Substitutions in a minibinder against OsmC

Our target was osmotically inducible protein OsmC from Bacillales, or possibly one domain of it. The site was a largely helical surface, where leucine and alanine side chains lay among lysines, arginines and a glutamate.

The target sequence: MKTTVRSTNQTMIITNDNGTQINGGTTSDKHGYTPIQLLTSSLGLCMFITISKLFERDQLELEEEEFSVTVDAKKATTGPSRVEQFMIEIEWPKGLDKAYQNKLSKLAERACTIGNTLKNSTTISIVEKGETNNE

The starting binder, a helical protein of 79 residues: DDARELRRFVRRVRARETLSSREYGRIFELLAANGIADDEVDELTVSWLQAEMDPEKVPGFRAELIRAIERAIRRAEAQ

Every structure and outcome here was computed, and none was confirmed by experiment.

At the start, the binder's third helix supplied most of the interface, running past target Lys53, Leu54, Arg57, Leu107, Arg110 and Ala111, while its second helix met target Glu56 and Gln59. Each variant was made from the best design so far, which I'll call the template, and compared with it.

1. F28L/D42S came out far behind in the prediction. Binder Phe28 had only grazed target Arg57, while Asp42 had formed a salt bridge with target Lys103 and rested against Leu107. The variant could not be placed reliably on the target, so we cannot tell whether the lost charge or the lost ring mattered more.

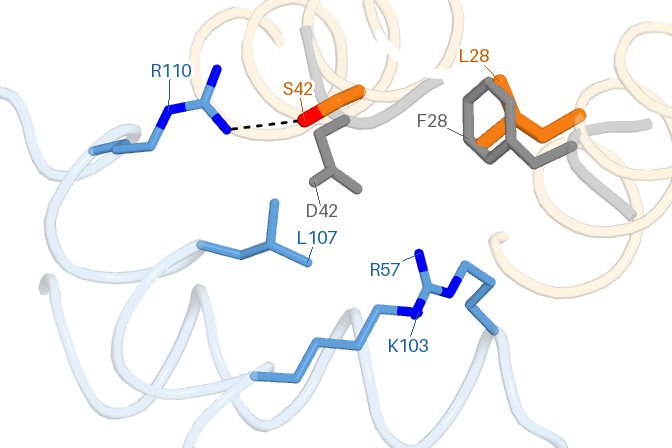
D42S and F28L are shown near target Arg57, Lys103, Leu107 and Arg110, with old side chains gray, new ones orange and target residues blue. Here and below, any dashes link polar atoms that lie close in one sampled model; only those that persist from model to model count as bonds in the text.

2. S21A/D38E came out ahead in the prediction and became the template. At binder position 21, alanine gave up serine's hydrogen bond to target Glu56 but stayed against that residue. At 38, where aspartate had lacked a steady partner, the longer glutamate reached target Lys103 to form a salt bridge. Either substitution could have supplied the gain.

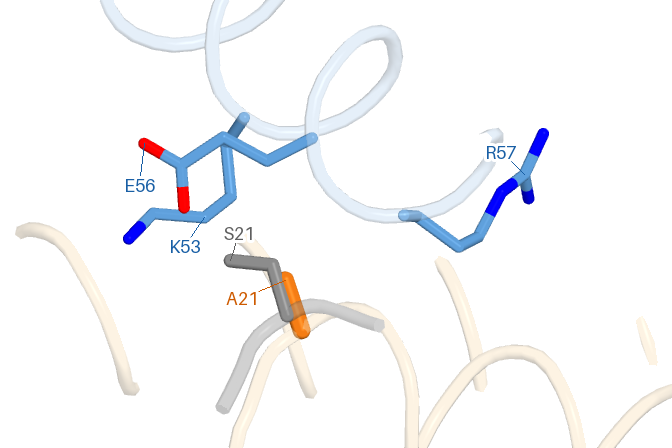
S21A is shown with target Lys53, Glu56 and Arg57.

3. With A21G/L49K, the design was far less likely to bind, by the model. Binder Ala21 had touched target Glu56, and Leu49 had nestled among target Thr50, Lys53, Leu54 and Ala111. No trustworthy arrangement of the complex emerged. Burying a charge in that largely nonpolar pocket was probably costly, and glycine may also have loosened the second helix.

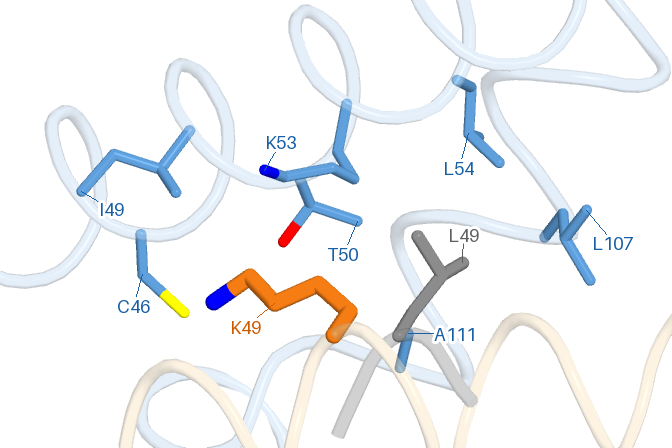
L49K is shown among target residues including Thr50, Lys53, Leu54 and Ala111.

4. E43D/T45Q was predicted to stabilize the complex, and both substitutions were carried forward. In the template, binder Glu43 only brushed target Arg110, whereas the shorter aspartate made a salt bridge with it. Binder Thr45 had skimmed target Leu54, Arg57 and Leu107; glutamine hydrogen-bonded to Arg57 and lay against Leu107. Both new side chains seemed better matched to the distances they had to span.

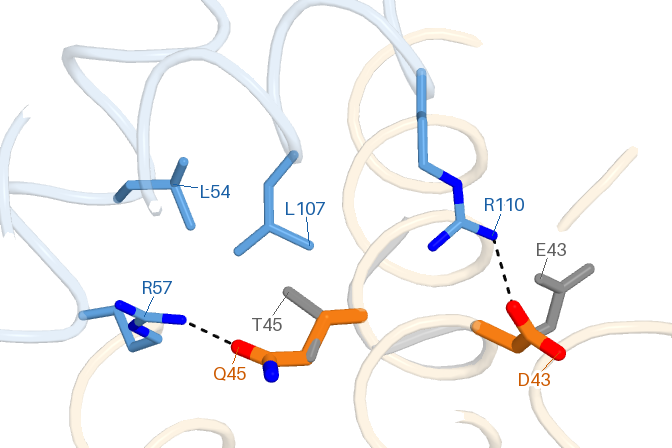
T45Q and E43D appear beside target Leu54, Arg57, Leu107 and Arg110.

5. The prediction put D42V/L49I far behind. Binder Val42 made only glancing contact with target Leu107, where aspartate had rested, and with Arg110. Ile49 kept target Thr50, Leu54 and Ala111 but lost Lys53, and a new contact between binder Met53 and target Cys46 did not compensate. Both new residues branch close to the backbone, which may have suited this helix poorly.

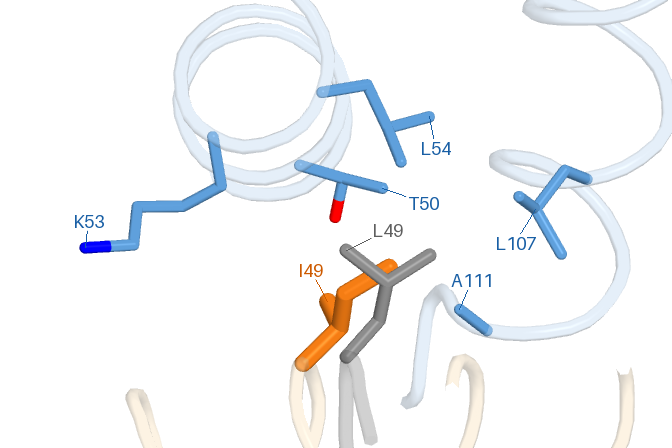
L49I is shown with target Thr50, Lys53, Leu54, Leu107 and Ala111.

6. R22A/E56A was more likely to bind, by the model, and became the template. Binder Ala22 still touched target Gln59, though without arginine's hydrogen bond. The binder's own position 56, in its fourth helix, had no lasting target contact before or after. The contacts did not explain the gain, although alanine's preference for helices may have helped.

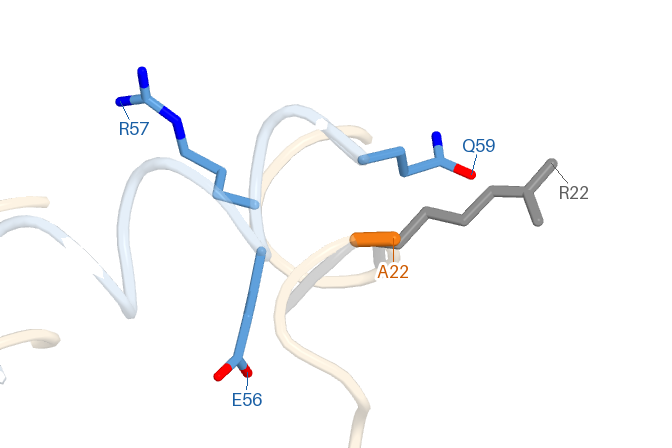
R22A appears with target Glu56, Arg57 and Gln59.

7. D1S/R14Q left the prediction about where it was, so the template stayed. Neither the binder's first residue nor position 14 in its first helix engaged the target in either form. Removing these charges apparently mattered little to the interface.

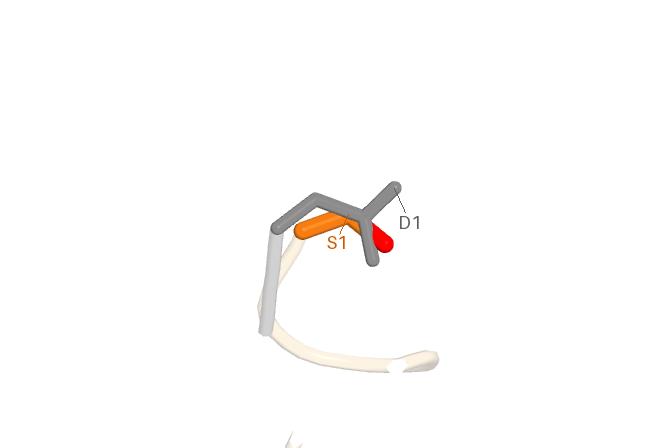
D1S is shown, with no target residue close enough to draw.

8. S47A/Q79N came out about level in the prediction and was not kept. Binder position 47 belonged to the third helix, yet neither serine nor alanine held a target contact there, and the same was true of both residues at the chain's end. Sitting on the binding helix did not make a residue part of the interface.

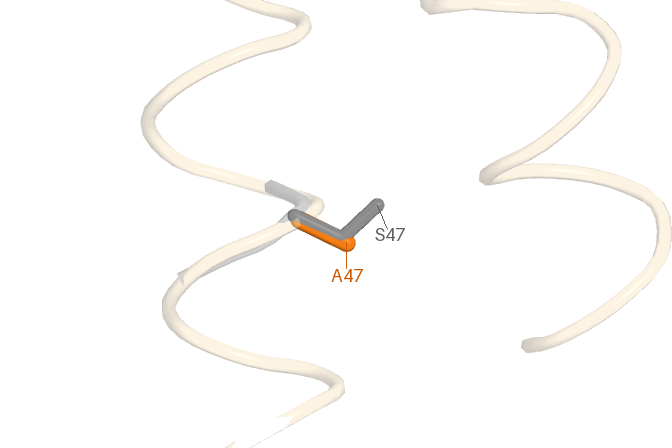
S47A is shown without target residues, none being near enough.

9. A21E/A22L was predicted to destabilize the complex greatly. Binder Ala21 had fitted against target Glu56 and Arg57. Glutamate gained a salt bridge to target Lys53, but lost Arg57 and brought its negative charge close to Glu56. Binder Leu22 simply kept the contact with target Gln59. Repulsion or crowding at 21 may have outweighed the new bridge.

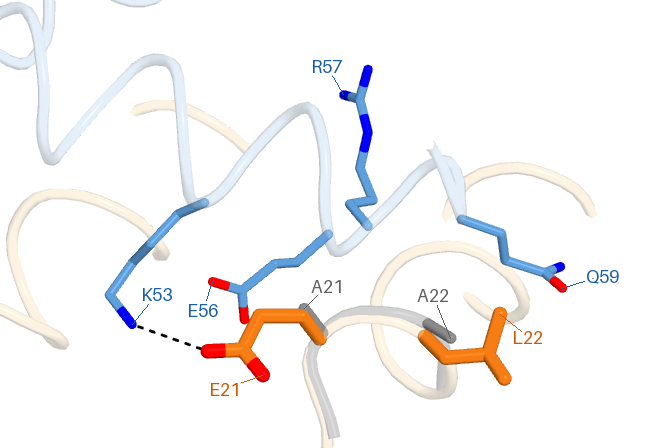
A21E and A22L appear with target Lys53, Glu56, Arg57 and Gln59.

10. By the model, E29R/L31M was about as likely to bind as the template, which remained in place. Both positions lay in the binder's second helix without a steady partner on the target, before or after. That probably explains why even a charge reversal was tolerated.

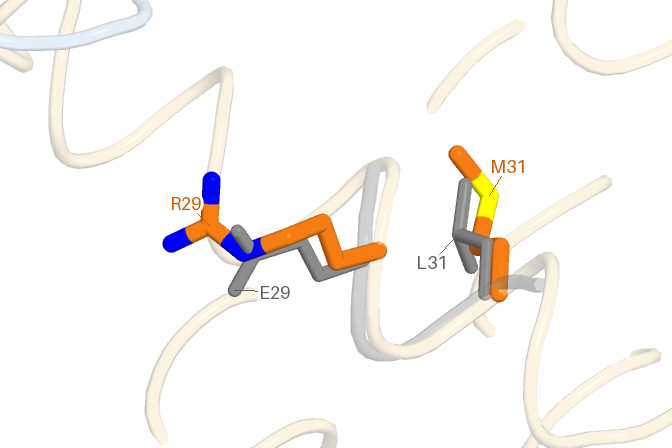
E29R and L31M are shown, with no target residue within drawing range.

11. Q45V/L49F fell far behind in the prediction. Binder Val45 could not make glutamine's hydrogen bond to target Arg57 and only skimmed Leu107. Phe49 met the same target residues as leucine had, but binder Ala21 lost target Arg57, and binder Gln50 lost target Ala111. Perhaps the larger ring shifted the binder, though the change at 45 could share the blame.

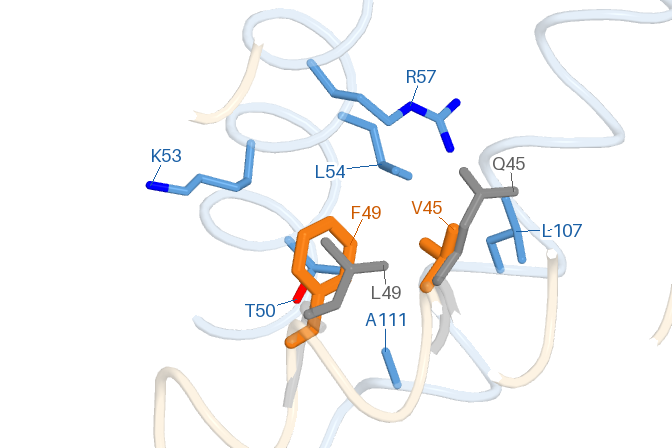
L49F and Q45V are shown with target Thr50, Lys53, Leu54, Arg57, Leu107 and Ala111.

12. L49K/M53K made binding far less likely, by the model. Binder Leu49 had occupied its pocket, with Met53 against target Ile49; afterwards, the model found no dependable way to seat the binder. Replacing nonpolar side chains with positive ones near target Lys53 plausibly added repulsion to the cost of burying charge.

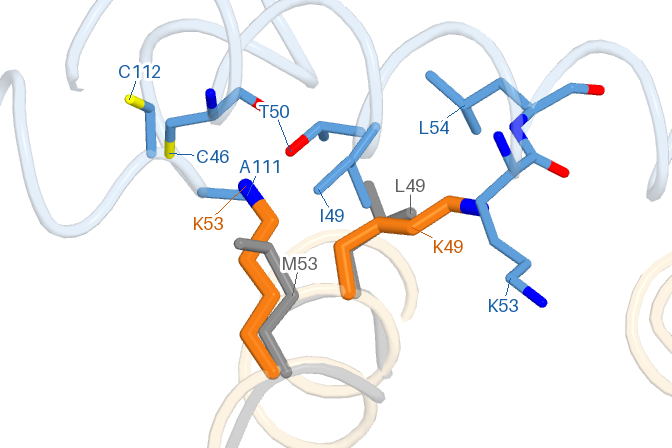
L49K and M53K, laid onto the template's pose, appear with target residues including Ile49, Thr50, Lys53, Leu54 and Ala111.

13. A22R/Q45I made little predicted difference and was not adopted. Binder Arg22 regained its hydrogen bond to target Gln59, while Ile45 lost the one to target Arg57 but stayed against Leu107. The effects may have cancelled, or both may have been small. In this combination, at least, the hydrogen bond from 45 was dispensable.

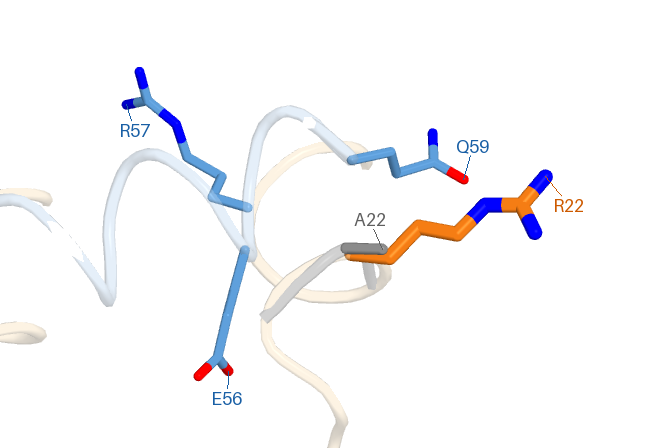
A22R is shown beside target Glu56, Arg57 and Gln59.

14. For A21K/G25Q, the model predicted a large destabilization. Binder Lys21 kept alanine's neighbors and formed a salt bridge with target Glu56, but approached the like charge of Lys53. Gln25 settled against target Arg57, which glycine had hardly reached. Meanwhile, binder Trp48 and Leu49 both lost target Lys53, although Leu49 gained Leu107. Added bulk on the second helix seemed to disturb the third helix's fit.

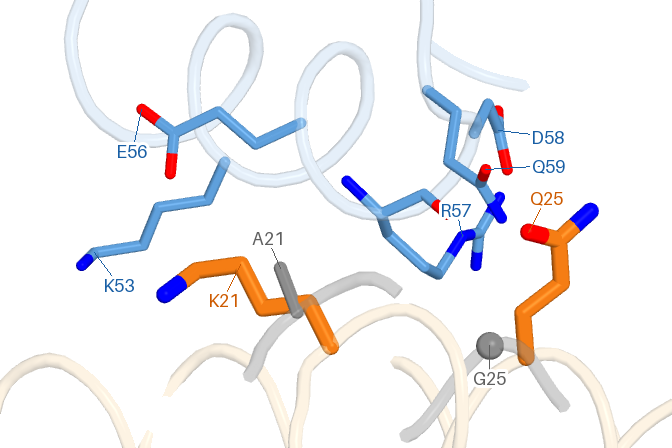
A21K and G25Q appear with target Lys53, Glu56, Arg57, Asp58 and Gln59.

15. A22V/L49V came out far behind in the prediction. Binder Val22 touched target Gln59, as alanine had. Val49, a carbon smaller than leucine, retained target Thr50 and Ala111 but no longer reached Lys53 or Leu54, and binder Gln45 came away from target Leu107. An underfilled pocket was the likeliest explanation.

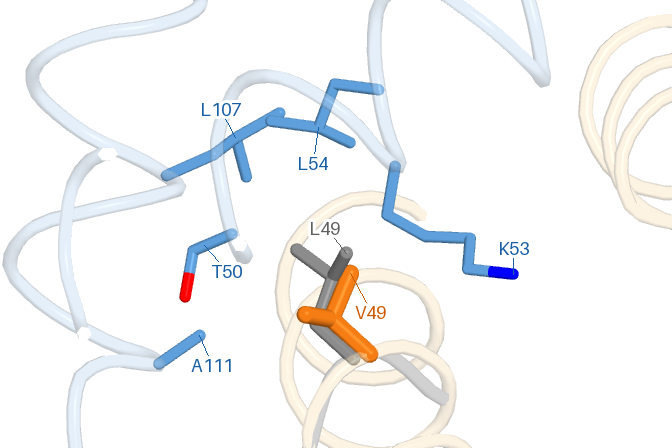
L49V is shown among target Thr50, Lys53, Leu54, Leu107 and Ala111.

16. With E29R/I69M, predicted stability was essentially unchanged, and the template was retained. Binder position 29 again made no persistent target contact, and neither did isoleucine or methionine at 69 in the fourth helix.

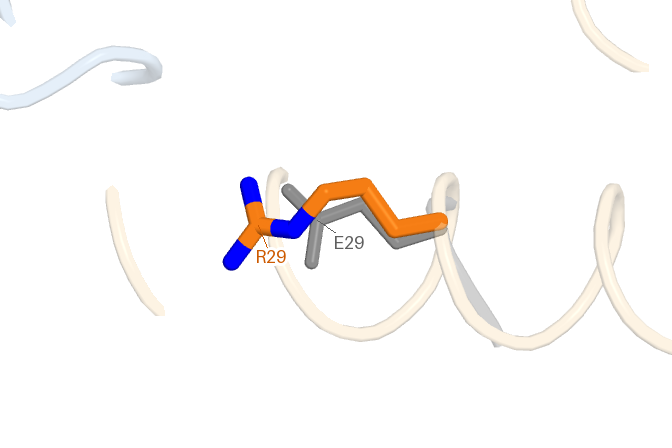
E29R is shown, with no target residue near enough to include.

17. A22R/D43E was less likely to bind, by the model. Binder Arg22 again hydrogen-bonded to target Gln59, but lengthening Asp43 to glutamate reduced its salt bridge with target Arg110 to a passing touch. Together with variant 4, this suggested a preference for aspartate, although position 43 was never changed alone.

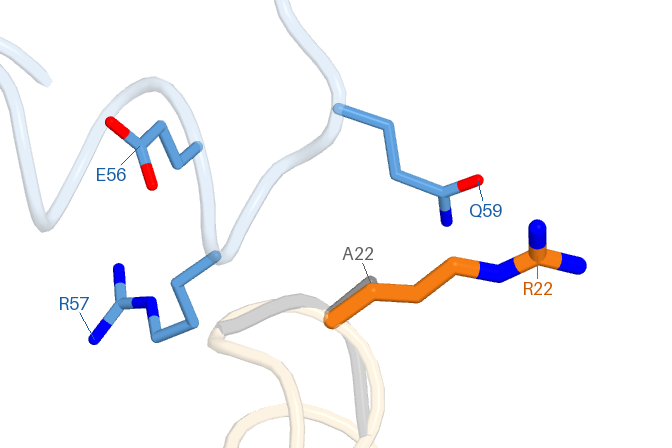
A22R appears alongside target Glu56, Arg57 and Gln59.

18. A22N/Q45Y was predicted to destabilize the complex severely. Binder Asn22 kept target Gln59 and added a hydrogen bond to the backbone of Arg57. Tyr45 also hydrogen-bonded to Arg57, but leaned on it instead of Leu107, and binder Trp48 lost its own contact with that arginine. The ring may have displaced packing worth more than the added bond.

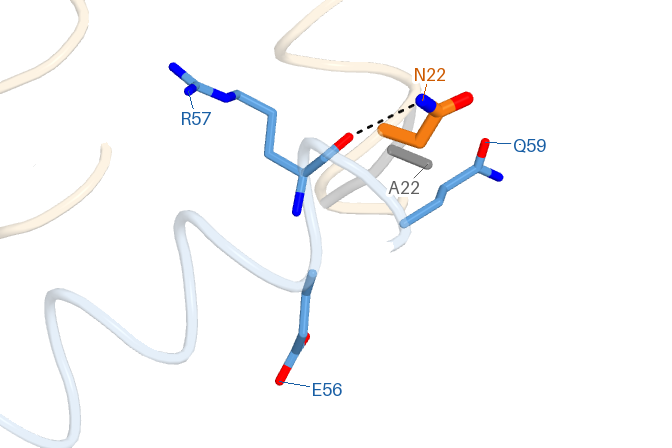
A22N is shown with target Glu56, Arg57 and Gln59.

19. The prediction placed A21Q/L49V far behind. Binder Gln21 hydrogen-bonded to target Lys53 and kept Glu56 but left Arg57, while Val49 lost target Leu54. Elsewhere, binder Gln50 gained a hydrogen bond to the backbone of target Ala111, and binder Asp42 lost target Leu107. New polar contacts apparently could not make up for poorer contact with the target's leucines.

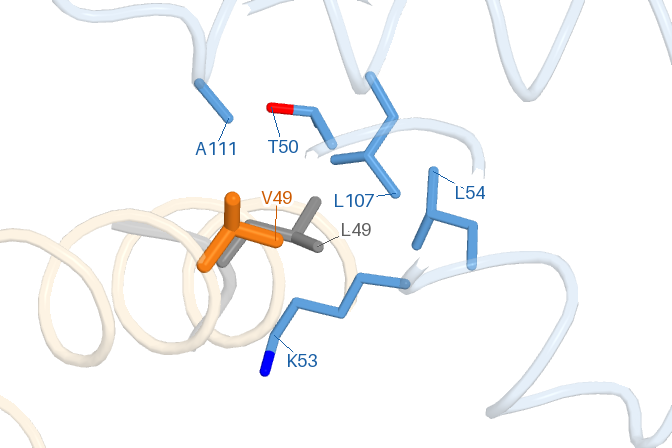
L49V appears with target Thr50, Lys53, Leu54, Leu107 and Ala111.

The best design overall was variant 6, carrying S21A/R22A/D38E/E43D/T45Q/E56A. It came out far ahead of the start in the prediction, with a confidently modelled interface.

Its sequence: DDARELRRFVRRVRARETLSAAEYGRIFELLAANGIAEDEVDDLQVSWLQAEMDPAKVPGFRAELIRAIERAIRRAEAQ

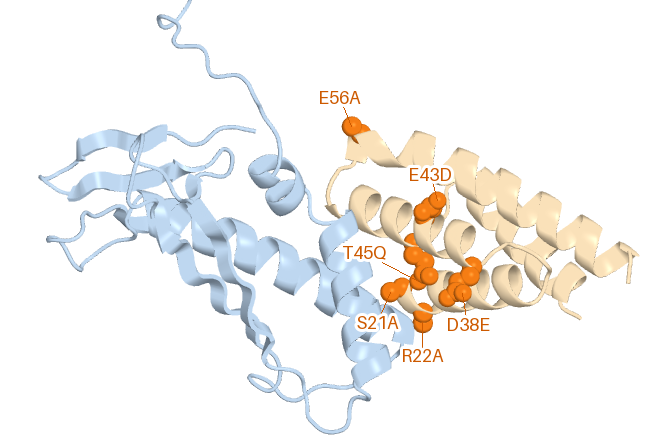
The whole final complex is shown with the target pale blue, the binder pale orange and the side chains that differ from the start as orange spheres.

So what did this target want from a binder? Substitutions came in pairs, so preferences at single positions remain inferences. Most clearly, the predictions favored leucine at binder position 49, seated among target Thr50, Lys53, Leu54 and Ala111. Every variant with valine, isoleucine, phenylalanine or lysine there fell far behind.

Around that leucine, they favored binder Asp43 paired with target Arg110, and Asp42 and Gln45 against target Leu107. Gln45 also hydrogen-bonded to target Arg57, though a variant with isoleucine, which preserved the Leu107 contact, held level. Binder Val46, Trp48, Gln50 and Met53 completed the packing, and Glu52 formed a salt bridge with target Lys53, but alternatives at those positions went largely untested. The bridge from binder Glu38 was not among the final design's steady contacts.

On the second helix, the predictions favored small side chains: alanine at 21, close to target residues of both charges, and less decisively alanine at 22. They argued against long or charged residues at 21, valine or tyrosine at 45, and any new hydrogen bond or salt bridge gained at the expense of the third helix's close fit.